Target, the methylated-DNA--[protein]-cysteine S-methyltransferase from Photobacterium: MAVMMYYDVIDTVLGKIYLLADSKGLRQLTVGSAGFCPDSSWEHDPDAMKPYTNQLTEYLSGKRQKFTIPLAPQGTPFQQQVWQTLTEIPFGETFNYQQIADKLGTSNAAPAIGITRNVNPIPIIIPCHRVLNSNNSLCNYRYGQEVVSQLLALESGQLSLIPTIIK

Starting design, a 79-residue minibinder: MSILEKILEQLDPENKEEFLELAKQMGEFIEKYENGEDEDLGELIDEFLDWLIKTYGITSKEEAIEAFKENYAEWEAAQ

Computed backbone of the complex, before any changes:
Amino acid sequence: MAVMMYYDVIDTVLGKIYLLADSKGLRQLTVGSAGFCPDSSWEHDPDAMKPYTNQLTEYLSGKRQKFTIPLAPQGTPFQQQVWQTLTEIPFGETFNYQQIADKLGTSNAAPAIGITRNVNPIPIIIPCHRVLNSNNSLCNYRYGQEVVSQLLALESGQLSLIPTIIK
Amino acid sequence: MSILEKILEQLDPENKEEFLELAKQMGEFIEKYENGEDEDLGELIDEFLDWLIKTYGITSKEEAIEAFKENYAEWEAAQ
């Protein structure tokens, strides 16, 4: 049987970032930590993953503000609506949970949005880092507040998250 | 009747599956937080429990925590 899941990894200032896709599109982005291992059934295929890794690299270097790659996150209809709404937050801007709830038309769903943000399978590309707490502080984030701060700094034009390292 | 079942009875059928997914995710978050795997989850858990109190009239955070943990454990056992 042919392997239907492909992955690749890139090195960034944020650490290793793993991308997983299938024929429907990008399924998962993982900011790697000690102990993350790709599933043995996934095929390491940098050529198949190049459209995704190219755009992520361009974004992290400050050269891209919008992604045009197909996204296929798995989730409930509500989760899909939340993630889609997050993609509408413009590069360099931030929303709080109430603004997201307003766009969804659900006036009392802020905690469910917080849960859904935390389980975003494609962070960075689905820009959950652009969502702030109701007091405009940095939200707790699956990969830590430092990652959120670095992504926001990138989007304000303050830094690149791809090493320009001559190695 | 568990707190989860009491909440589910208040929901339209199309919203029950959405809530069950949230409940599963919350059960997982509670276990990670209690095991020390992600200290940052505590605030998210507490905000969710406060929302359940306000929205569905639950009276005990402790009972809700146990219900979510049991639900997640049952889900894991069924995989």
């Amino acid at each position: 049987m042919a392997v239907m899941m492909y992955y690749d990894v890139i090195d960034t200032v944020l650490g290793k970032i793993y991308l997983l896709a299938d024929s429907k599109g990008l399924r998962q982005l993982t900011v790697g930590s000690a102990g993350f291992c790709p599933d043995s059934s996934w095929e390491h295929d940098p050529d198949a993953m190049k459209p995704y890794t190219n755009q992520l690299t361009e974004y992290l270097s400050g050269k891209r503000q919008k992604f045009t790659i197909p996204l296929a996150p798995q989730g409930t209809p509500f989760q899909q609506q939340v993630w889609q709404t997050l993609t509408e937050i413009p590069f360099g801007e931030t929303f709080n949970y109430q603004q997201i709830a307003d766009k969804l038309g659900t006036s009392n769903a802020a905690p469910a949005i917080g849960i859904t943000r935390n389980v975003n399978p494609i962070p960075i590309i689905i820009p959950c880092h652009r969502v702030l707490n109701s007091n405009n502080s940095l939200c707790n984030y699956r990969y830590g507040q430092e990652v959120v701060s670095q992504l926001l700094a990138l989007e304000s034009g303050q830094l690149s998250l791809i090493p320009t390292i001559i190695k | 009747m568990s707190i989860l079942e009491k909440i589910l009875e208040q929901l339209d059928p199309e919203n029950k599956e959405e809530f069950l997914e949230l409940a599963k995710q919350m059960g997982e978050f509670i276990e990670k937080y209690e095991n020390g795997e992600d200290e940052d989850l505590g605030e998210l858990i507490d905000e969710f429990l406060d929302w359940l109190i306000k929205t569905y009239g639950i009276t005990s955070k402790e009972e809700a925590i146990e219900a979510f943990k049991e639900n997640y454990a049952e889900w894991e056992a069924a995989q």

The site on the target includes a largely nonpolar helical stretch from Pro111 to Val119, the segment Thr76 to Gln79, loop residues around Asn108, Ser134 and Cys139, and helical Gln145. All structures and binding effects described here are computed, not measured. Each variant is made from and compared with the template, the best design so far. The first template is the starting design, which cannot be placed reliably on the target.

## Variant 1: Q25N

Binder Gln25, in helix 2, has no defined contacts to begin with. With Q25N, predicted binding is stronger, and the variant becomes the template. Asn25 rests against target Ile115 and Val119, where the shorter amide may fit more easily.

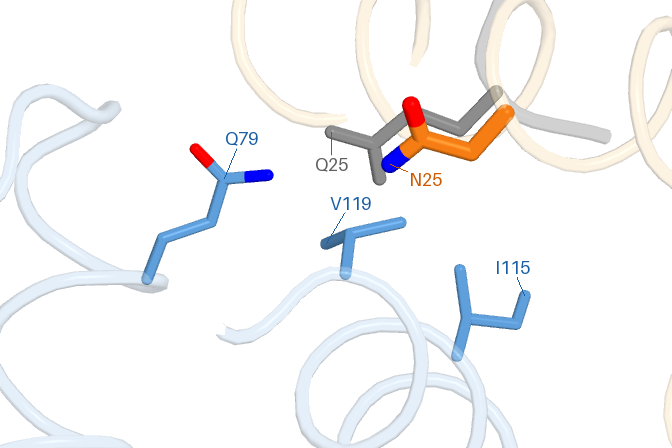
Q25N beside target Gln79, Ile115 and Val119, with the old side chain gray, the new one orange and target residues blue. Dashes in these pictures mark polar contacts in a single prediction; the text goes by what most predictions agree on, which may be fewer bonds.

## Variant 2: D12S

D12S removes the charge of binder Asp12, a loop residue with no lasting target contact. Computed binding goes up, and the mutation is kept. Ser12 has no steady partner either, so contacts do not explain the gain.

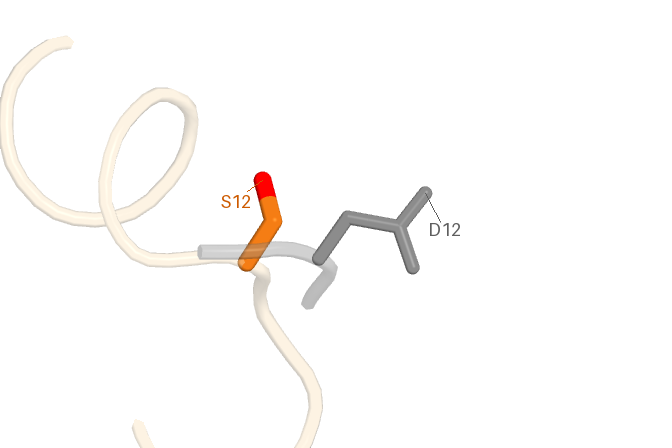
D12S, with no target residue close enough to draw.

## Variant 3: E18D

Binder Glu18, in helix 2, lies against target Thr76 and Phe78, hydrogen bonding to Thr76 and the Phe78 backbone. E18D comes out far behind in the prediction. Asp18 keeps both bonds, but packing against Thr76 is lost and the binder shifts, perhaps to accommodate the shorter reach.

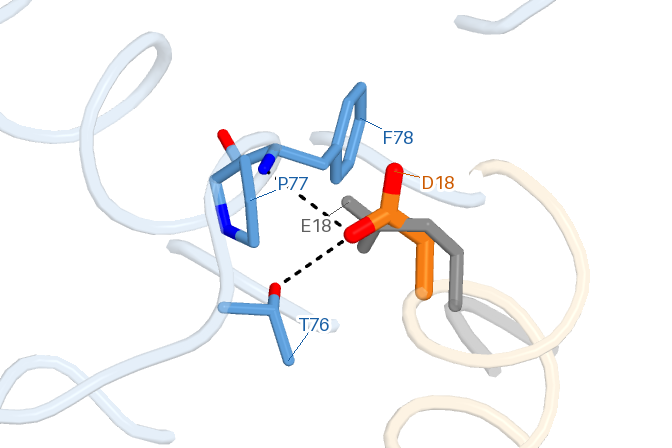
E18D beside target Thr76, Pro77 and Phe78.

## Variant 4: E18D/M26A/E47D

The same shortening of Glu18 is combined with mutations at binder Met26, which lies against target Ile115, and Glu47 in helix 3, which grazes target Pro111 and Ser134. The modelled interface improves, and all three are carried forward.

Asp18 bonds as in variant 3, Ala26 only brushes Ile115, and Asp47 only brushes Pro111. Binder Trp51 gains contact with target Ala112. Smaller side chains may let the helices settle in a way that suits Asp18, though neither added mutation is tested alone.

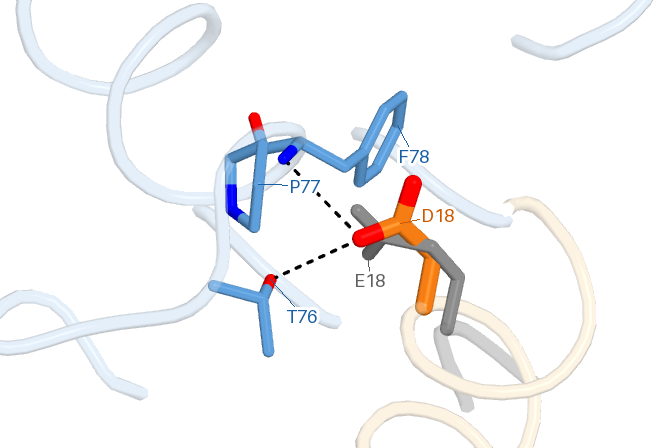
E18D with target Thr76, Pro77 and Phe78.

## Variant 5: L22V/N25Y/E43N

Binder Leu22 sits against target Ala112 and Ile115, Asn25 against target Ile115 and Val119, and Glu43 skims target Ser134 and Asn135. Mutating all three makes predicted binding much weaker. Val22 retains only Ile115, Tyr25 only Val119, and Asn43 nothing steady, although binder Phe48 gains target Pro111. Thinner coverage of the nonpolar helix is a plausible cause.

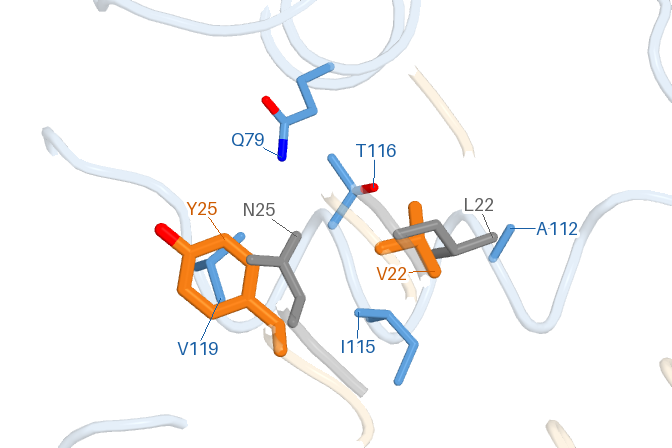
L22V/N25Y near target Ala112, Ile115 and Val119.

## Variant 6: E43R

E43R reverses a helix 3 charge at the edge of target Ser134 and Asn135. Computed binding is essentially unchanged, and the template stays. Arg43 leans on Asn135 and binder Glu28 forms a salt bridge with target Arg142, without evident net benefit.

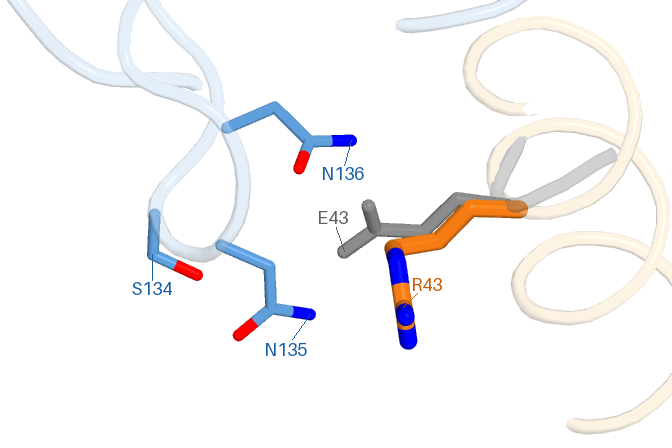
E43R beside target Ser134, Asn135 and Asn136.

## Variant 7: E21N/N25F/D47L

In the template, Glu21 meets target Thr76, Asn25 meets target Ile115 and Val119, and Asp47 grazes target Pro111. The triple mutation is expected to hurt badly. The binder no longer has a reliable placement. A bulky ring at position 25 may crowd the site, as it may in variant 5, but neither variant isolates it.

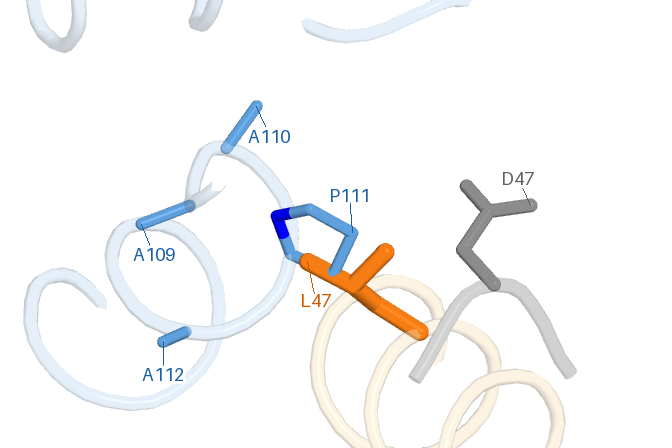
D47L overlaid on the template's pose, near target Ala109 to Ala112.

## Variant 8: L22F

L22F puts an aromatic ring where binder Leu22 fits against target Ala112 and Ile115. The modelled interface deteriorates sharply. No dependable binding mode remains, suggesting that this spot needs the size and shape of leucine as well as its hydrophobicity.

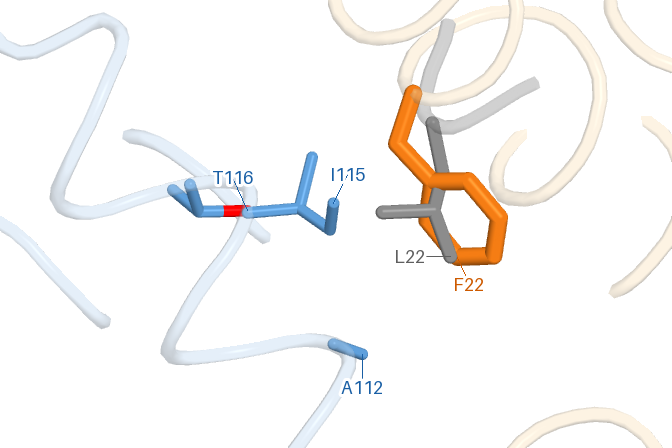
L22F overlaid on the template's pose, near target Ala112, Ile115 and Thr116.

## Variant 9: E21Y/L22V/L41A

These mutations replace binder Glu21, next to target Thr76, Leu22, on target Ala112 and Ile115, and Leu41, which has no steady target partner. Computed binding goes down steeply, and the binder's position becomes uncertain. L22V is shared with variant 5 and may contribute, but so may the other two.

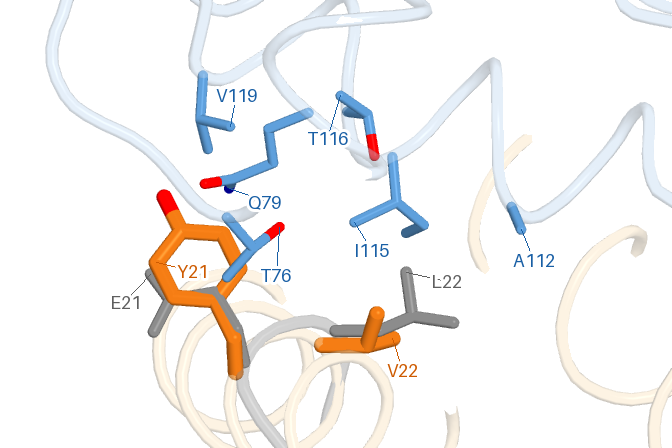
E21Y/L22V overlaid on the template's pose, near target Thr76, Gln79, Ala112 and Ile115.

## Variant 10: F68L

Binder Phe68 lies in helix 4 and makes no persistent target contact. F68L comes out ahead in the prediction and enters the template. Leu68 also stays off the target, but binder Asp40 now meets target Asn140, possibly through repacking within the binder.

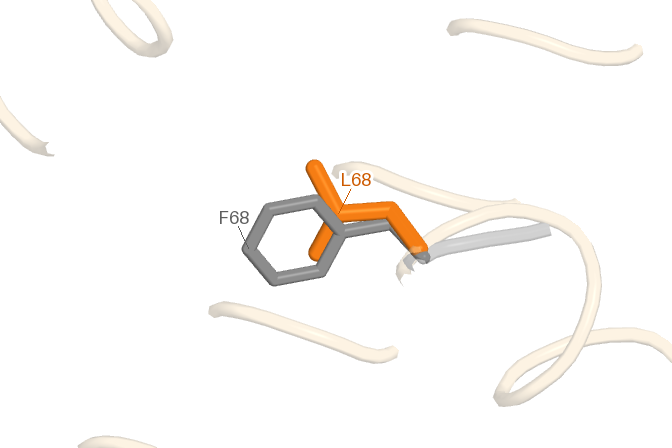
F68L, with no target residue close enough to draw.

## Variant 11: K32A

Binder Lys32, in helix 2, sits near the like charge of target Arg142. With K32A, predicted binding is much weaker. Ala32 has no steady contact, binder Asn25 and Phe29 leave target Ile115, and binder Asp40 leaves target Asn140, while binder Phe48 gains target Pro111. These losses seem to outweigh any relief of repulsion, though why they occur is unclear.

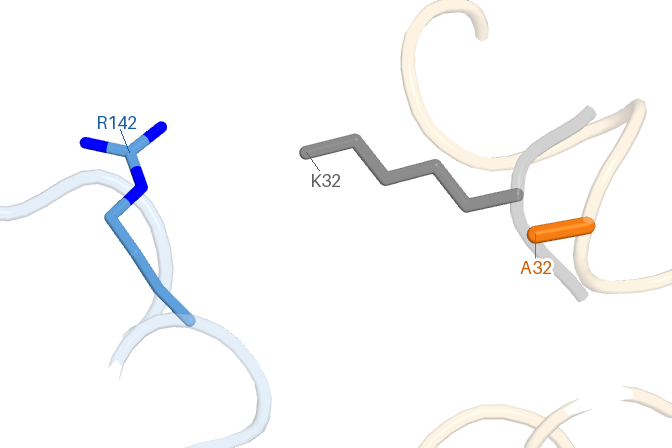
K32A beside target Arg142.

## Variant 12: D18Q/D40N/W51V

Binder Asp18 bonds to target Thr76 and Phe78, and Asp40 touches target Asn140. Binder Trp51, in helix 3, covers target Pro111 and Ala112 and hydrogen bonds to the target's Asn108 backbone. Replacing all three puts the variant far behind in the prediction. It has no trustworthy placement, plausibly because several attachment points change at once.

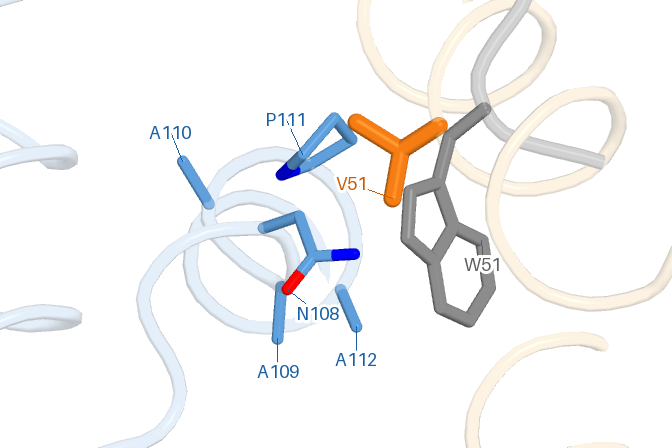
W51V overlaid on the template's pose, near target Asn108 to Ala112.

## Variant 13: D18I

D18I alone replaces the binder carboxylate that bonds to target Thr76 and the Phe78 backbone. Computed binding goes far down, leaving no well-defined complex. Isoleucine's side chain cannot accept hydrogen bonds, which points to a need for the polar contacts that glutamate and aspartate both make.

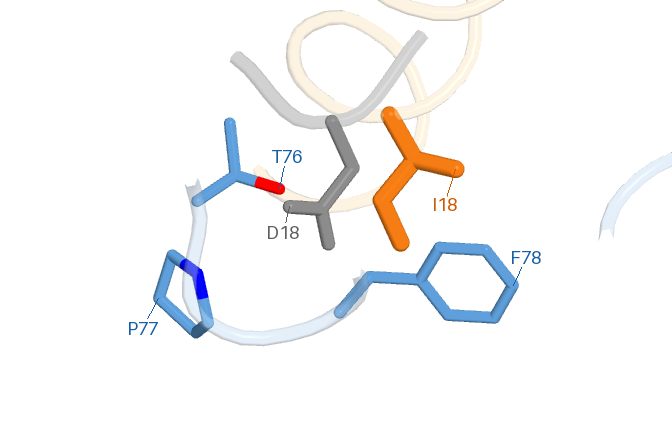
D18I beside target Thr76, Pro77 and Phe78.

## Variant 14: W51E

W51E exchanges the binder indole on target Asn108, Pro111 and Ala112 for an acid. This is expected to hurt greatly, and the binder cannot be positioned with confidence. The likely reason is that glutamate offers neither a broad nonpolar face nor a side-chain hydrogen bond donor.

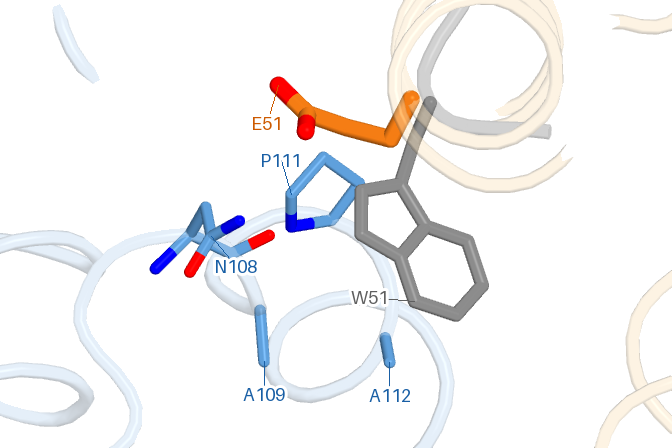
W51E overlaid on the template's pose, near target Asn108, Pro111 and Ala112.

## Variant 15: F29V

Binder Phe29, in helix 2, spans target Ile115, Asn118 and Val119. F29V makes predicted binding weaker. Val29 misses Val119, and binder Asp18 loses its hold on target Thr76 and Phe78. Binder Ala26, Asp40 and Leu41 gain packing with target Ile115, Gln145 and Asn140, respectively, suggesting that the binder tilts toward the space the ring vacates.

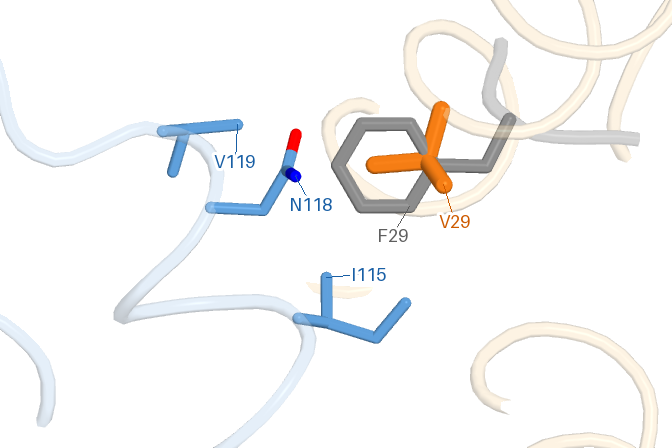
F29V beside target Ile115, Asn118 and Val119.

## Variant 16: E21V/K32L/L44A

Binder Glu21 touches target Thr76 and Gln79, Lys32 neighbours target Arg142, and Leu44 in helix 3 rests on target Gly114, Ile115 and Asn118. With all three mutated, the modelled interface deteriorates severely.

Val21 keeps only Thr76, Leu32 has no steady partner, and Ala44 scarcely reaches Ile115 and Asn118. Binder Asp18 and Asn25 lose hydrogen bonds to target Phe78 and Gln79, and binder Trp51 leaves target Ala112. A gap at position 44 could contribute, as could losing Lys32.

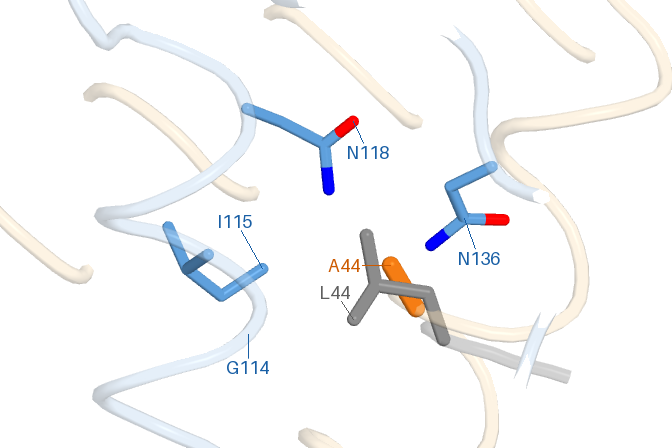
L44A beside target Gly114, Ile115, Asn118 and Asn136.

## Variant 17: D38N/D40A/F48G

Binder loop residue Asp38 grazes target Asn140, Asp40 lies against it, and Phe48 in helix 3 contacts target Ile115. Predicted binding is far weaker after these mutations, with no reliable placement. Glycine removes the ring and may destabilise the helix, although the two lost charges could also matter.

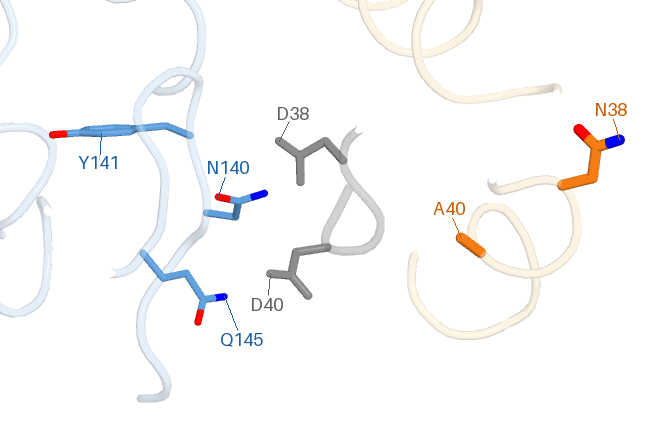
D38N/D40A overlaid on the template's pose, near target Asn140, Tyr141 and Gln145.

## Variant 18: E31I/D50N/N71R

Binder Glu31, Asp50 and Asn71, in helices 2, 3 and 4, have no lasting target contacts. Together the mutations are expected to help, and they are kept. The new residues also lack steady contacts, but binder Glu43 gains a hydrogen bond to target Ser134 while binder Asn25 leaves target Ile115. The effect appears indirect and cannot be assigned to one mutation.

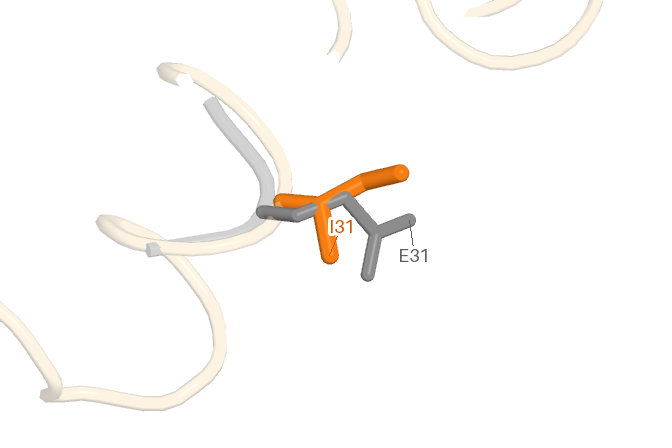
E31I, with no target residue close enough to draw.

## The resulting design and what the target wants

Variant 18 is the best overall, with far stronger predicted binding than the start and a confidently modelled interface. It carries D12S/E18D/Q25N/M26A/E31I/E47D/D50N/F68L/N71R.

Final sequence: MSILEKILEQLSPENKEDFLELAKNAGEFIIKYENGEDEDLGELIDDFLNWLIKTYGITSKEEAIEALKERYAEWEAAQ

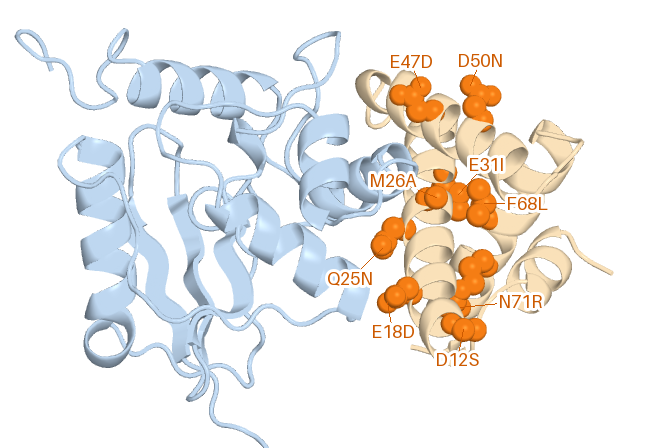
The final complex, with the target pale blue, the binder pale orange and side chains that differ from the start as orange spheres.

The predictions favor a binder whose helices 2 and 3 surround target Ile115 with nonpolar side chains: leucines at 22 and 44 and phenylalanines at 29 and 48, with a compact Asn25 against target Val119. They also favor a hydrogen bond acceptor at binder position 18 for target Thr76 and the Phe78 backbone, and tryptophan at 51 for target Asn108, Pro111 and Ala112. Aspartate at 18 comes out ahead only alongside M26A/E47D. At the rim, binder Asp40 and Glu43 supply hydrogen bonds to target Gln145 and Ser134.

Single mutations argue against a ring at binder position 22, isoleucine at 18, an acid at 51, valine at 29 and alanine at 32. Aromatics at 25 and small residues at 44 or 48 also look unfavorable in the predictions, though that evidence comes only from combined mutations.